The target here is a DUF2442 domain-containing protein from Chloroflexota, and the binder is an antibody Fv made of a VH and a VL chain. The site poses a mixed chemical problem. Aromatic and aliphatic side chains invite burial, but acidic residues surround them and carry charge that a binder must either pair or avoid. A strand edge adds backbone groups that can hydrogen-bond. All structures and binding outcomes below are computed, not measured, and only experiment could confirm them.

Target sequence: MSTSSDNGQVTPQATGVRIAGNLLRIGLNDGRELKVWIDQAPWLKWLSGATPDQQERWSIEPQGFAVYWEDLDDGVEISHLLEMASANNATIELSLPPPGGGAEYERHVSS

Starting Fv, numbered sequentially along each chain: VH: EVQLVQSGAELKKPGESLKISCKASGYKITYFIIVWVRQMPGEGLEWMGSIYPEDSDTRYSLSFEGRVTFSVDKSTTTAYLQWSSLKVSDSAIYYCARAPSSPLLFSKLGPWGQGTLVTVSS VL: DIVMTQSPSSLSASVGDRVTITCRASQSISSYLNWYQQKPGKAPKVLIYAASNLQSGIPSRFSGSGSGSHFTLTISSLQPEDFATYYCQEYTSGGIATFGQGTKVEIK

A model of the two together, with the target as the first chain:
């Protein structure tokens, strides 16, 4: 698994997911966190409109590059979310997680 | 269960108009894209284009732009494929299929409608 | 436009055989490739998405591999119900895609 290089390139992969209310949080293997406000993005209506039980039945793809909701037949790709965050899309935030208290994620790896 | 049910076979003459339907059920139609695919007799699959029912955003492949029109009636959860003037070369089976609204990741098609056979002959 | 070329165009094989179908793209498409099965008179169905992910409900004898411009679909032990035509499909951002020309698999 390659997650960094001296050329300044990092291939971040999802390691954990949490959904609380309208906020989807995805932990990355480089220590960063994606925050996605799923009620503010029309292309995420399939997720924001789902029941909490459906929202919680996610899986991280085997290589960590996507999060998939099998019951909803849709998902999100980490590289796409990162691209949107770097374009200053207001519905996506990329940050370091808070020290000591905010990094507890559920890990549901299916296969 | 998620289903796409298409209208029945059509026998038409060149120059006639035609509108065929794809009725979606078992899911919220505004959450997904509808794709139209053509299969000419004895041949492979051709991507015609897509429509996003939420806002009617419509994308046509170059071969079909200007030749067909896609539309959606959200109140009846029905997508439509329409020709203003059929040609013999339009004879084919036409499928509708569901695609994820996040096309960058999973542009996988399914479920599909059962197909509508369109025959255009003099 | 991306040209997708499948090989072989057709093949005959016996029940239990390992079958491999290849798909080549005219330029790199990363892992943005799906595989479909279509039986005569039926709509296609997805088998594999994003090059190597098995669709739910598809038997584990189907697998996909590859990235860039060279992809394979493998059936590890061919079954009678696997008689069909198989299509690869590339996709790009923006909602336009291209299918390969198909590979017909006949059970002998």
């Amino acid at each position: 698994m390659s997650t960094s290089s001296d050329n300044g390139q990092v291939t971040p992969q999802a390691t954990g997911v949490r959904i609380a209310g309208n906020l989807l949080r995805i932990g990355l293997n480089d220590g960063r966190e994606l925050k996605v406000w799923i009620d503010q993005a029309p292309w995420l209506k399939w997720l924001s409109g789902a029941t909490p039980d459906q929202q919680e039945r996610w899986s991280i793809e085997p290589q960590g590059f996507a999060v998939y909701w099998e019951d909803l037949d849709d998902g999100v790709e980490i590289s796409h979310l990162l691209e949107m965050a770097s374009a200053n899309n207001a519905t996506i935030e990329l940050s370091l997680p808070p020290p000591g208290g905010g990094a507890e994620y559920e890990r549901h790896v299916s296969s | 269960e998620v289903q796409l049910v298409q209208s029945g076979a059509e026998l038409k003459k060149p120059g006639e108009s035609l509108k065929i339907s794809c009725k979606a059920s078992g899911y919220k139609i505004t959450y997904f894209i509808i794709v139209w695919v053509r299969q000419m007799p004895g041949e492979g699959l051709e991507w015609m284009g897509s429509i996003y029912p939420e806002d009617s955003d419509t994308r046509y492949s170059l071969s079909f732009e200007g030749r067909v029109t896609f539309s959606v009636d959200k109140s009846t959860t029905t997508a439509y494929l329409q020709w203003s003037s059929l040609k013999v070369s339009d004879s084919a089976i036409y499928y509708c299929a569901r695609a994820p609204s996040s096309p960058l990741l999973f542009s996988k098609l399914g479920p599909w409608g059962q197909g509508t056979l369109v025959t255009v002959s003099s | 436009d991306i040209v997708m070329t499948q090989s072989p165009s057709s093949l005959s094989a016996s029940v239990g055989d390992r079958v491999t179908i290849t798909c080549r793209a005219s330029q790199s498409i990363s892992s943005y490739l799906n595989w479909y099965q279509q039986k005569p008179g039926k709509a296609p169905k997805v088998l594999i998405y994003a090059a190597s992910n098995l669709q739910s409900g598809i038997p584990s004898r189907f697998s996909g591999s590859g990235s860039g411009s060279h992809f394979t679909l493998t059936i590890s032990s061919l079954q009678p119900e696997d008689f069909a035509t198989y299509y690869c499909q590339e996709y790009t951002s923006g909602g336009i895609a291209t299918f390969g020309q198909g590979t017909k698999v006949e059970i002998k």

On the target, Trp43, Trp46, Phe65, Ala66 and Tyr68 offer nonpolar surface, while Glu61, Asp73, Asp74 and Glu77 supply negative charge. In the starting Fv, CDR-H3 of VH makes most of the contacts. VH Arg98 and Lys108 form salt bridges with Asp73, VH Leu105 lies against Gly75 and Glu77, and VH Tyr31 in CDR-H1 stacks its bulk on Lys45 and Trp46. VL adds a few polar contacts.

The first design changes two CDR-H3 residues of VH, p.Phe106Met and p.Gly110Ala. Phe106 has no lasting contact with the target, and Gly110 only grazes Asp73. Together the changes are predicted to be neutral, so the starting Fv remains the current lead. Met106 now packs on Tyr68 and its backbone hydrogen-bonds to Glu77, but VL Tyr49 loses its hydrogen bond to Glu61. These may offset one another.

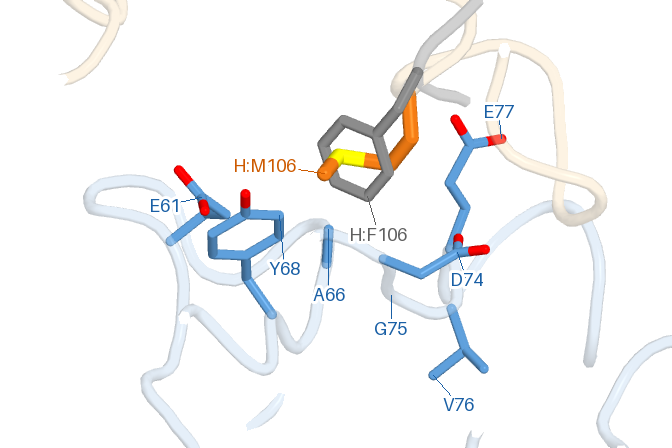
VH p.Phe106Met near target Glu61, Tyr68 and Glu77, with the old side chain in gray, the new one in orange and the target's residues in blue. The close-ups each come from a single predicted structure, whose polar contacts are dashed; only those that persist from model to model count as bonds in the text.

The next design combines VH p.Tyr31Ile with VH p.Leu105Arg. Tyr31 packs on Lys45 and Trp46, and Leu105 on Gly75 and Glu77. The pair is predicted to be deleterious and is not kept. The model gives no trustworthy placement for either new side chain, so its contacts cannot explain the result.

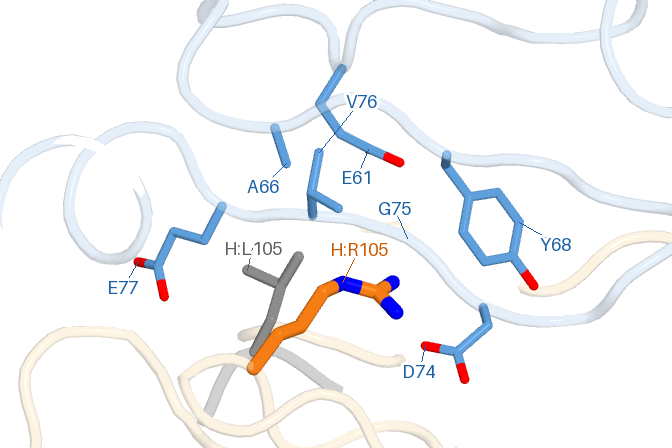
VH p.Leu105Arg laid onto the earlier design's pose, beside target Tyr68, Gly75 and Glu77.

Another design pairs VH p.Pro100His with VH p.Lys108Tyr. Pro100 lightly touches Asp73 and Asp74; Lys108 hydrogen-bonds to Tyr68 and forms a salt bridge with Asp73. The design is less likely to bind, by the model, and the lead stands. The new side chains are not placed reliably. Tyrosine cannot replace lysine's positive charge, which probably matters beside Asp73, though the two changes are not separated.

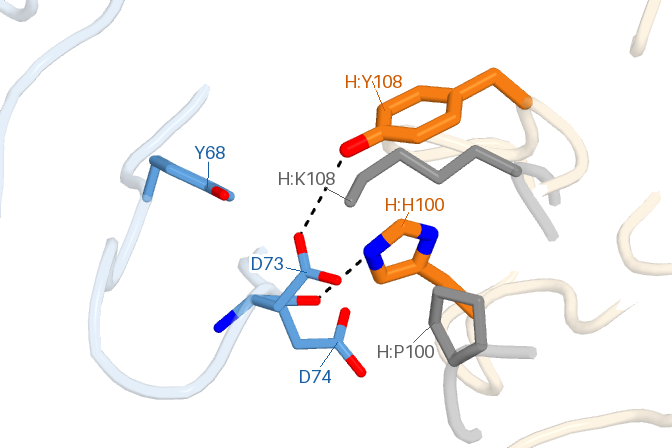
VH p.Pro100His and p.Lys108Tyr near target Tyr68, Asp73 and Asp74.

Two neighbouring leucines of VH change next, p.Leu104Tyr and p.Leu105Phe. Leu104 packs on His80, and Leu105 on Gly75 and Glu77. This design is predicted to be beneficial, and both changes enter the current lead. Phe105 reaches Ala66, Tyr68, Asp74, Gly75, Val76 and Glu77, while Tyr104 makes no lasting contact. VH Phe106 also gains packing and a backbone hydrogen bond at Glu77, although VH Ser101 loses its hydrogen bond to Trp46. The larger aromatic ring at 105 likely helps by covering more nonpolar surface, but the pair was tested only together.

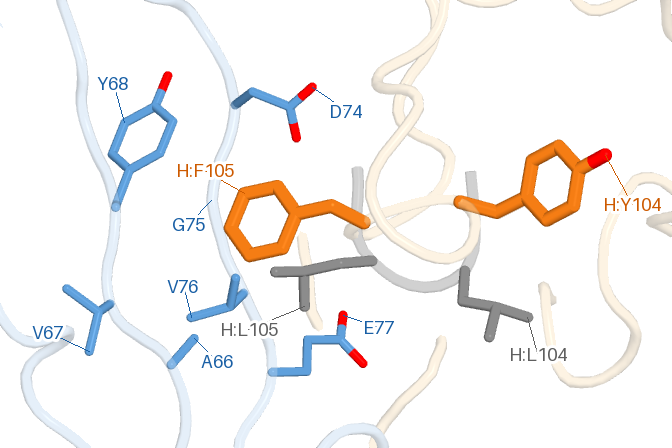
VH p.Leu104Tyr and p.Leu105Phe against target Ala66, Tyr68, Gly75 and Glu77.

One change in each chain follows: VH p.Phe106His and VL p.Tyr32Arg. Phe106 packs on Glu61, Ala66 and Glu77, with a backbone hydrogen bond to Glu77; VL Tyr32, in CDR-L1, hydrogen-bonds to Ser79. By the model, the design is more likely to bind, and it becomes the current lead. His106 hydrogen-bonds to Glu61 and packs on Tyr68. Arg32 keeps the Ser79 bond and adds a salt bridge with Glu77. Polar and positive groups plausibly suit this acidic edge, but the shares of the two changes are unknown.

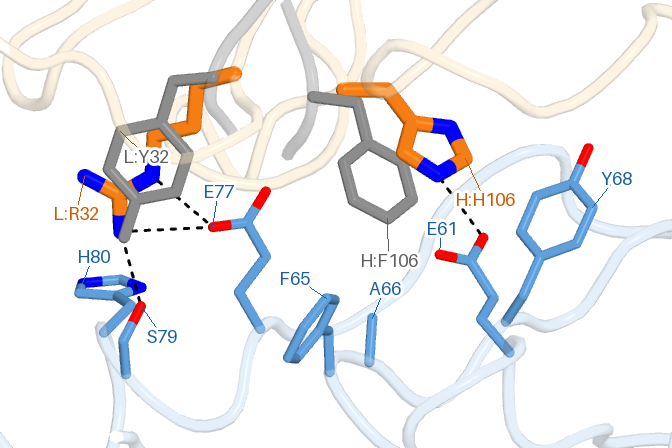
VH p.Phe106His and VL p.Tyr32Arg near target Glu61, Tyr68, Glu77 and Ser79.

Both of those positions now change to serine, as VH p.His106Ser and VL p.Arg32Ser. At stake are His106's contacts with Glu61 and Tyr68 and Arg32's with Glu77 and Ser79. The outcome is predicted to be deleterious, so histidine and arginine stay. Neither serine holds a lasting contact, and VH Tyr52 loses a hydrogen bond to the backbone of Pro42. Serine is probably too small, and it lacks arginine's charge.

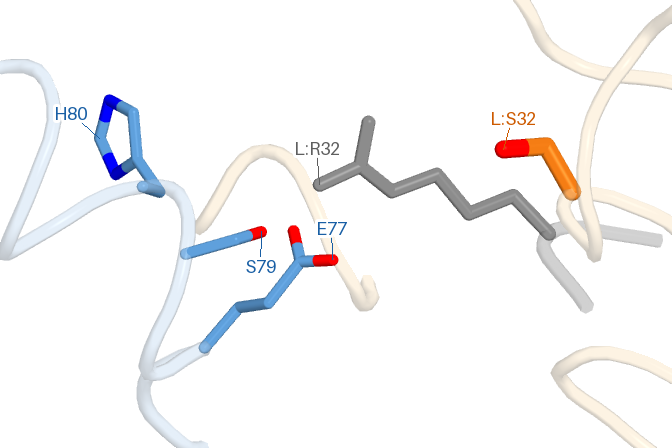
VL p.Arg32Ser near target Glu77, Ser79 and His80.

VH p.Pro100His is now tried alone on the current lead, where Pro100 still only brushes Asp73 and Asp74. It is predicted to be deleterious, and proline is retained. His100 actually packs on both aspartates and hydrogen-bonds to the backbone of Asp73. Meanwhile, VH Ser102 loses its packing on Trp43 and its hydrogen bond to Asp74. That disturbance may outweigh the local gain.

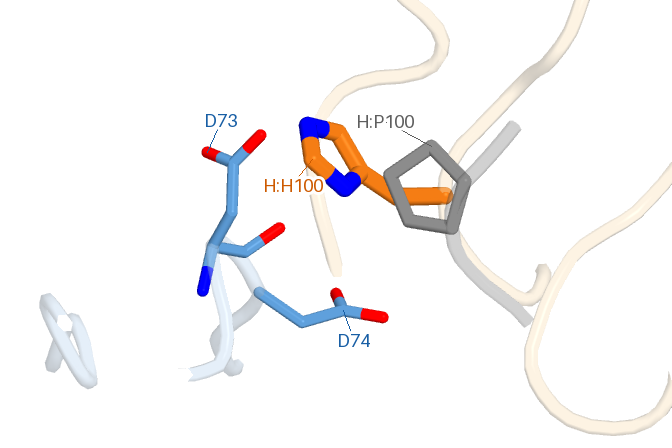
VH p.Pro100His beside target Asp73 and Asp74.

The same proline is then replaced by a nonpolar residue, VH p.Pro100Leu, facing the same two aspartates. This single change is predicted to be strongly deleterious, and the lead is unchanged. Leu100 has no dependable modelled position, so the contacts leave the size of the loss unexplained.

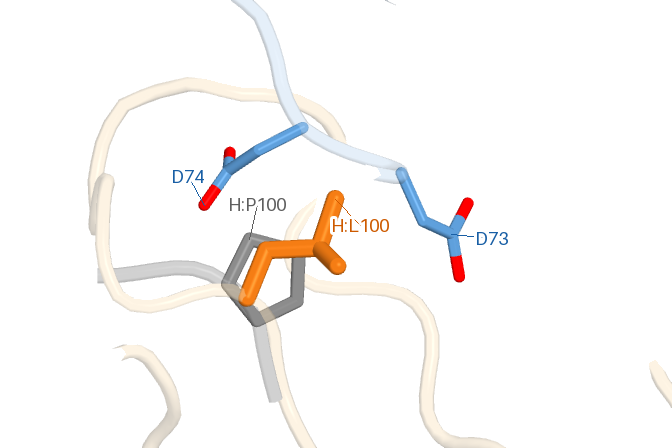
VH p.Pro100Leu beside target Asp73 and Asp74.

In CDR-L2, VL p.Asn53Arg replaces a residue that skims Glu61 and Pro62. The change is predicted to be neutral and is not carried forward. Arg53 packs on Pro62 but forms no salt bridge with Glu61, which may be why the added charge brings no modelled benefit.

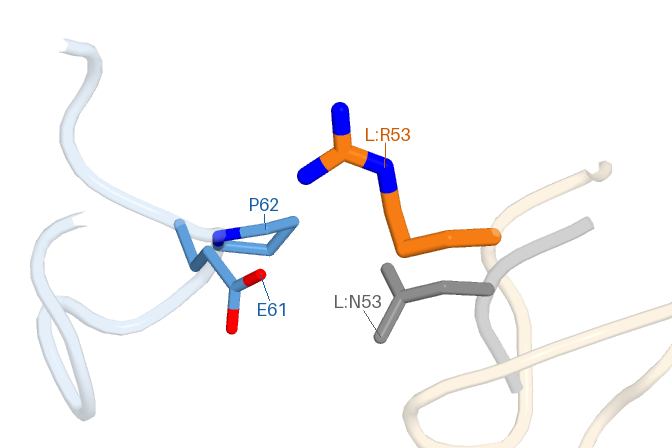
VL p.Asn53Arg near target Glu61 and Pro62.

A further design joins VH p.Lys108Gly to VL p.Tyr91Arg. Lys108 hydrogen-bonds to Tyr68 and pairs with Asp73, while VL Tyr91, in CDR-L3, hydrogen-bonds to Glu77. The model makes this design less likely to bind, and neither change is kept. Both new residues lack lasting contacts. VH Phe32 also leaves Asp73, and VH Phe105 loses Tyr68 and Val76. Losing lysine's charge beside Asp73 is a likely contributor, but the changes are not separated.

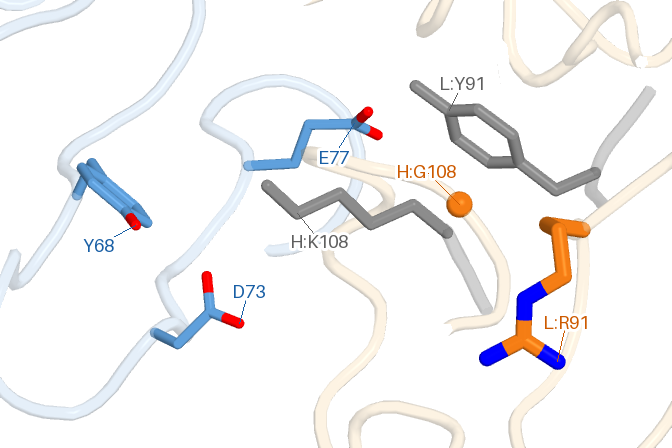
VH p.Lys108Gly and VL p.Tyr91Arg near target Tyr68, Asp73 and Glu77.

VH p.Phe32Trp and VH p.Ser101Asn come next. Phe32 packs on Asp73; Ser101 hydrogen-bonds to Trp46, to Asp74 and to the backbone of Trp43, and its own backbone bonds to Asp74. Together they are predicted to be deleterious, and the lead holds. Trp32 adds packing on Leu72, but Asn101 keeps only the backbone bond to Asp74. The lost side-chain hydrogen bonds probably cost more than the larger ring gains.

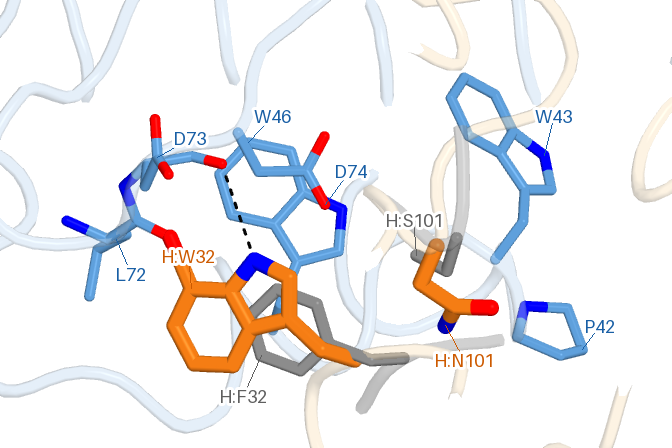
VH p.Phe32Trp and p.Ser101Asn near target Trp43, Trp46, Leu72 and Asp74.

VH p.Tyr104Glu and VH p.Phe105Leu return to the tip of CDR-H3. Tyr104 packs on His80, and Phe105 covers Ala66, Tyr68, Asp74, Gly75 and Val76. The design is predicted to be strongly deleterious, so both aromatics remain. Leu105 loses Ala66 and Val76, and Glu104 merely grazes Glu77. A smaller side chain and a negative charge near an acidic residue both look unfavorable, but their separate costs are unknown.

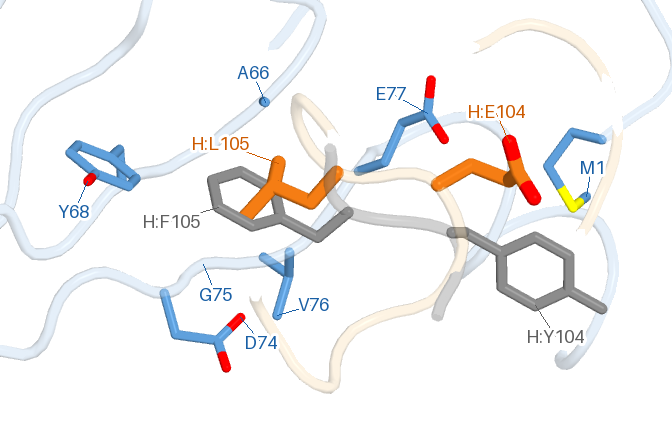
VH p.Tyr104Glu and p.Phe105Leu near target Ala66, Tyr68, Val76 and Glu77.

Two serines become basic in VH p.Ser102Lys and VL p.Ser56Arg. Ser102 packs on Trp43 and hydrogen-bonds to Asp74 and the backbone of Gly75; VL Ser56 lightly touches Glu70. The result is predicted to be deleterious, and both serines stay. Arg56 gains a salt bridge with Glu70, while Lys102 packs on Trp43 and His80 but loses both hydrogen bonds. Those losses may outweigh the new charge pair.

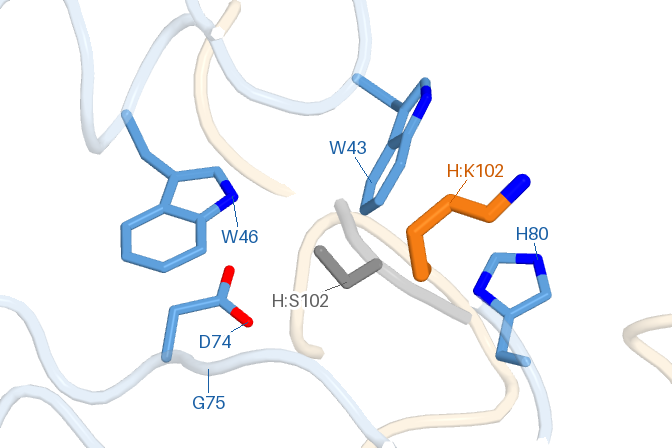
VH p.Ser102Lys near target Trp43, Asp74, Gly75 and His80.

VH p.Pro53Phe alters CDR-H2 at a residue without lasting target contact. The change is predicted to be beneficial and joins the current lead. Phe53 does not hold the target either. Elsewhere, VH Arg98 gains packing and a hydrogen bond to the backbone of Asp73, and VH Ser102 packs on Trp46, while several other contacts disappear. Any benefit is therefore indirect, and the contacts do not establish its cause.

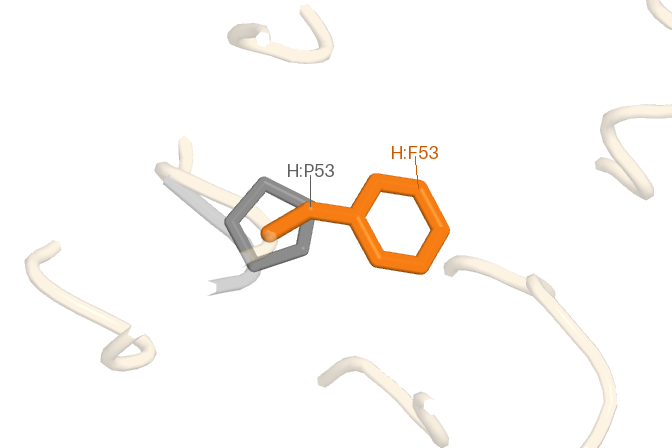
VH p.Pro53Phe, with the old binder laid onto the new pose and no target residue close enough to be drawn.

VH p.Tyr31Phe and VH p.Phe105Ser are tested together. Tyr31 packs on Lys45 and Trp46, and Phe105 on the Ala66 to Val76 surface. By the model, this design is less likely to bind, and the lead is unchanged. Phe31 keeps both of its contacts, whereas Ser105 only grazes its surroundings. Serine is probably too small to replace the phenylalanine ring, even though VH Tyr104 gains contacts with Trp43, Glu77 and His80.

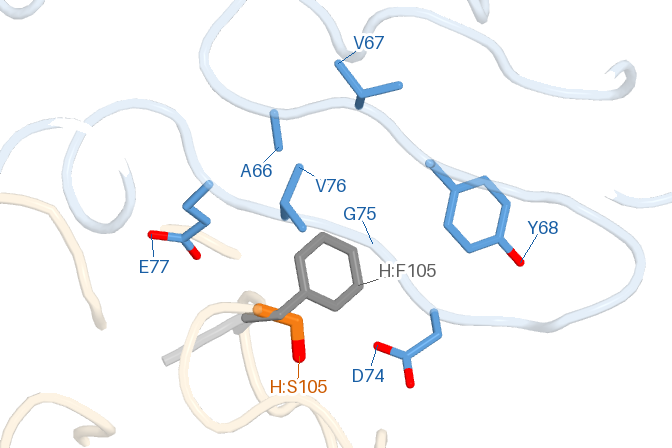
VH p.Phe105Ser near target Ala66, Tyr68, Gly75 and Val76.

VL p.Tyr49Glu changes a framework residue that hydrogen-bonds to Glu61 and packs on Glu61 and Phe65. It is predicted to be deleterious, and tyrosine is kept. Glu49 sits close to Glu61, where two negative charges likely repel.

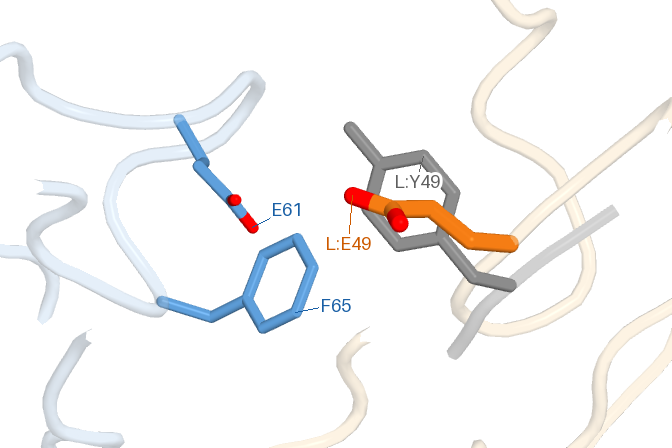
VL p.Tyr49Glu near target Glu61 and Phe65.

VH p.Ile29Thr changes a CDR-H1 residue that just touches Trp46. The change is predicted to be beneficial and is carried into the current lead. Thr29 packs on Leu72, and neighbouring VH Lys28 gains a salt bridge with Asp71, while VH Glu54 loses its own with Lys45. The new pairing of opposite charges may help.

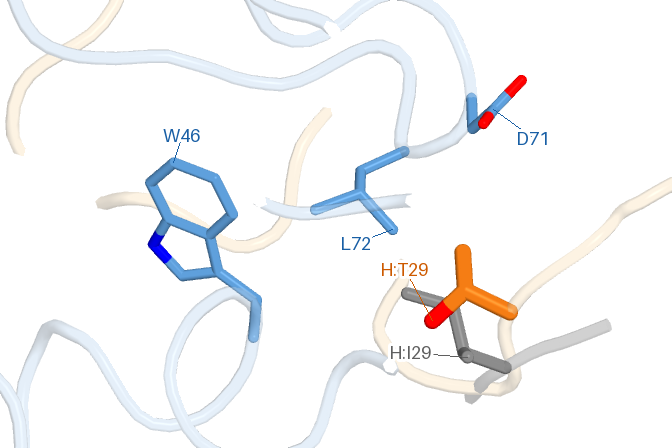
VH p.Ile29Thr near target Trp46, Asp71 and Leu72.

This last lead is the best design overall, and its predicted advantage over the starting Fv is large, although the modelled interface is only moderately confident. It carries Thr29, Phe53, Tyr104, Phe105 and His106 in VH, and Arg32 in VL.

Best design: VH: EVQLVQSGAELKKPGESLKISCKASGYKTTYFIIVWVRQMPGEGLEWMGSIYFEDSDTRYSLSFEGRVTFSVDKSTTTAYLQWSSLKVSDSAIYYCARAPSSPYFHSKLGPWGQGTLVTVSS VL: DIVMTQSPSSLSASVGDRVTITCRASQSISSRLNWYQQKPGKAPKVLIYAASNLQSGIPSRFSGSGSGSHFTLTISSLQPEDFATYYCQEYTSGGIATFGQGTKVEIK

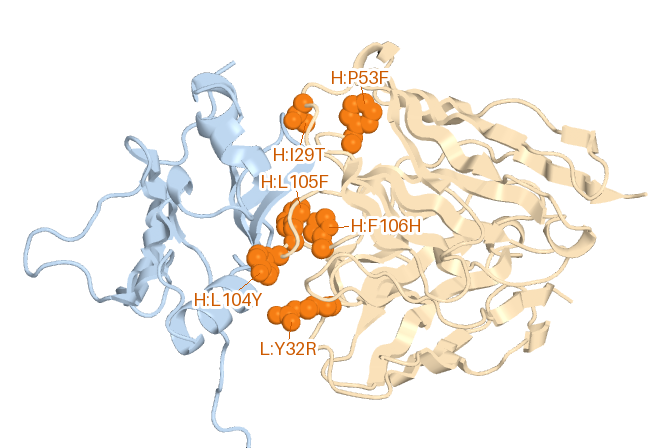
The whole complex, with the target in pale blue, the binder in pale orange and the side chains that differ from the start as orange spheres.

The predictions favor a binder that builds its interface around CDR-H3. VH105 needs a large aromatic side chain to cover Ala66, Tyr68 and Val76; leucine, serine and arginine all appear in weaker designs, though always beside a second change. Tyrosine suits VH104, where it packs on Trp43, His80 and Met84, and glutamate is best avoided. The clearest lesson in this loop is to keep proline at VH100, since histidine and leucine each fail there alone in the predictions.

Around the acidic residues, positive or polar groups are favored when they find a partner. VH Arg98 pairs with Asp73, VL Arg32 now pairs with Glu83, and VH His106 seems preferable to serine. Lysine at VH108 also looks worth keeping, although the best model shows no lasting contact for it. Charge alone is not enough: arginine at VL53 brings no predicted gain. Small hydrogen-bonding serines fit VH101 and VH102, with the caution that their replacements were tested only in pairs.

At the edges, VL49 should stay tyrosine, not an acid facing Glu61. VH Tyr31 remains a sound contact for Lys45 and Trp46. Threonine at VH29 and phenylalanine at VH53 are each favored on their own, the latter without touching the target.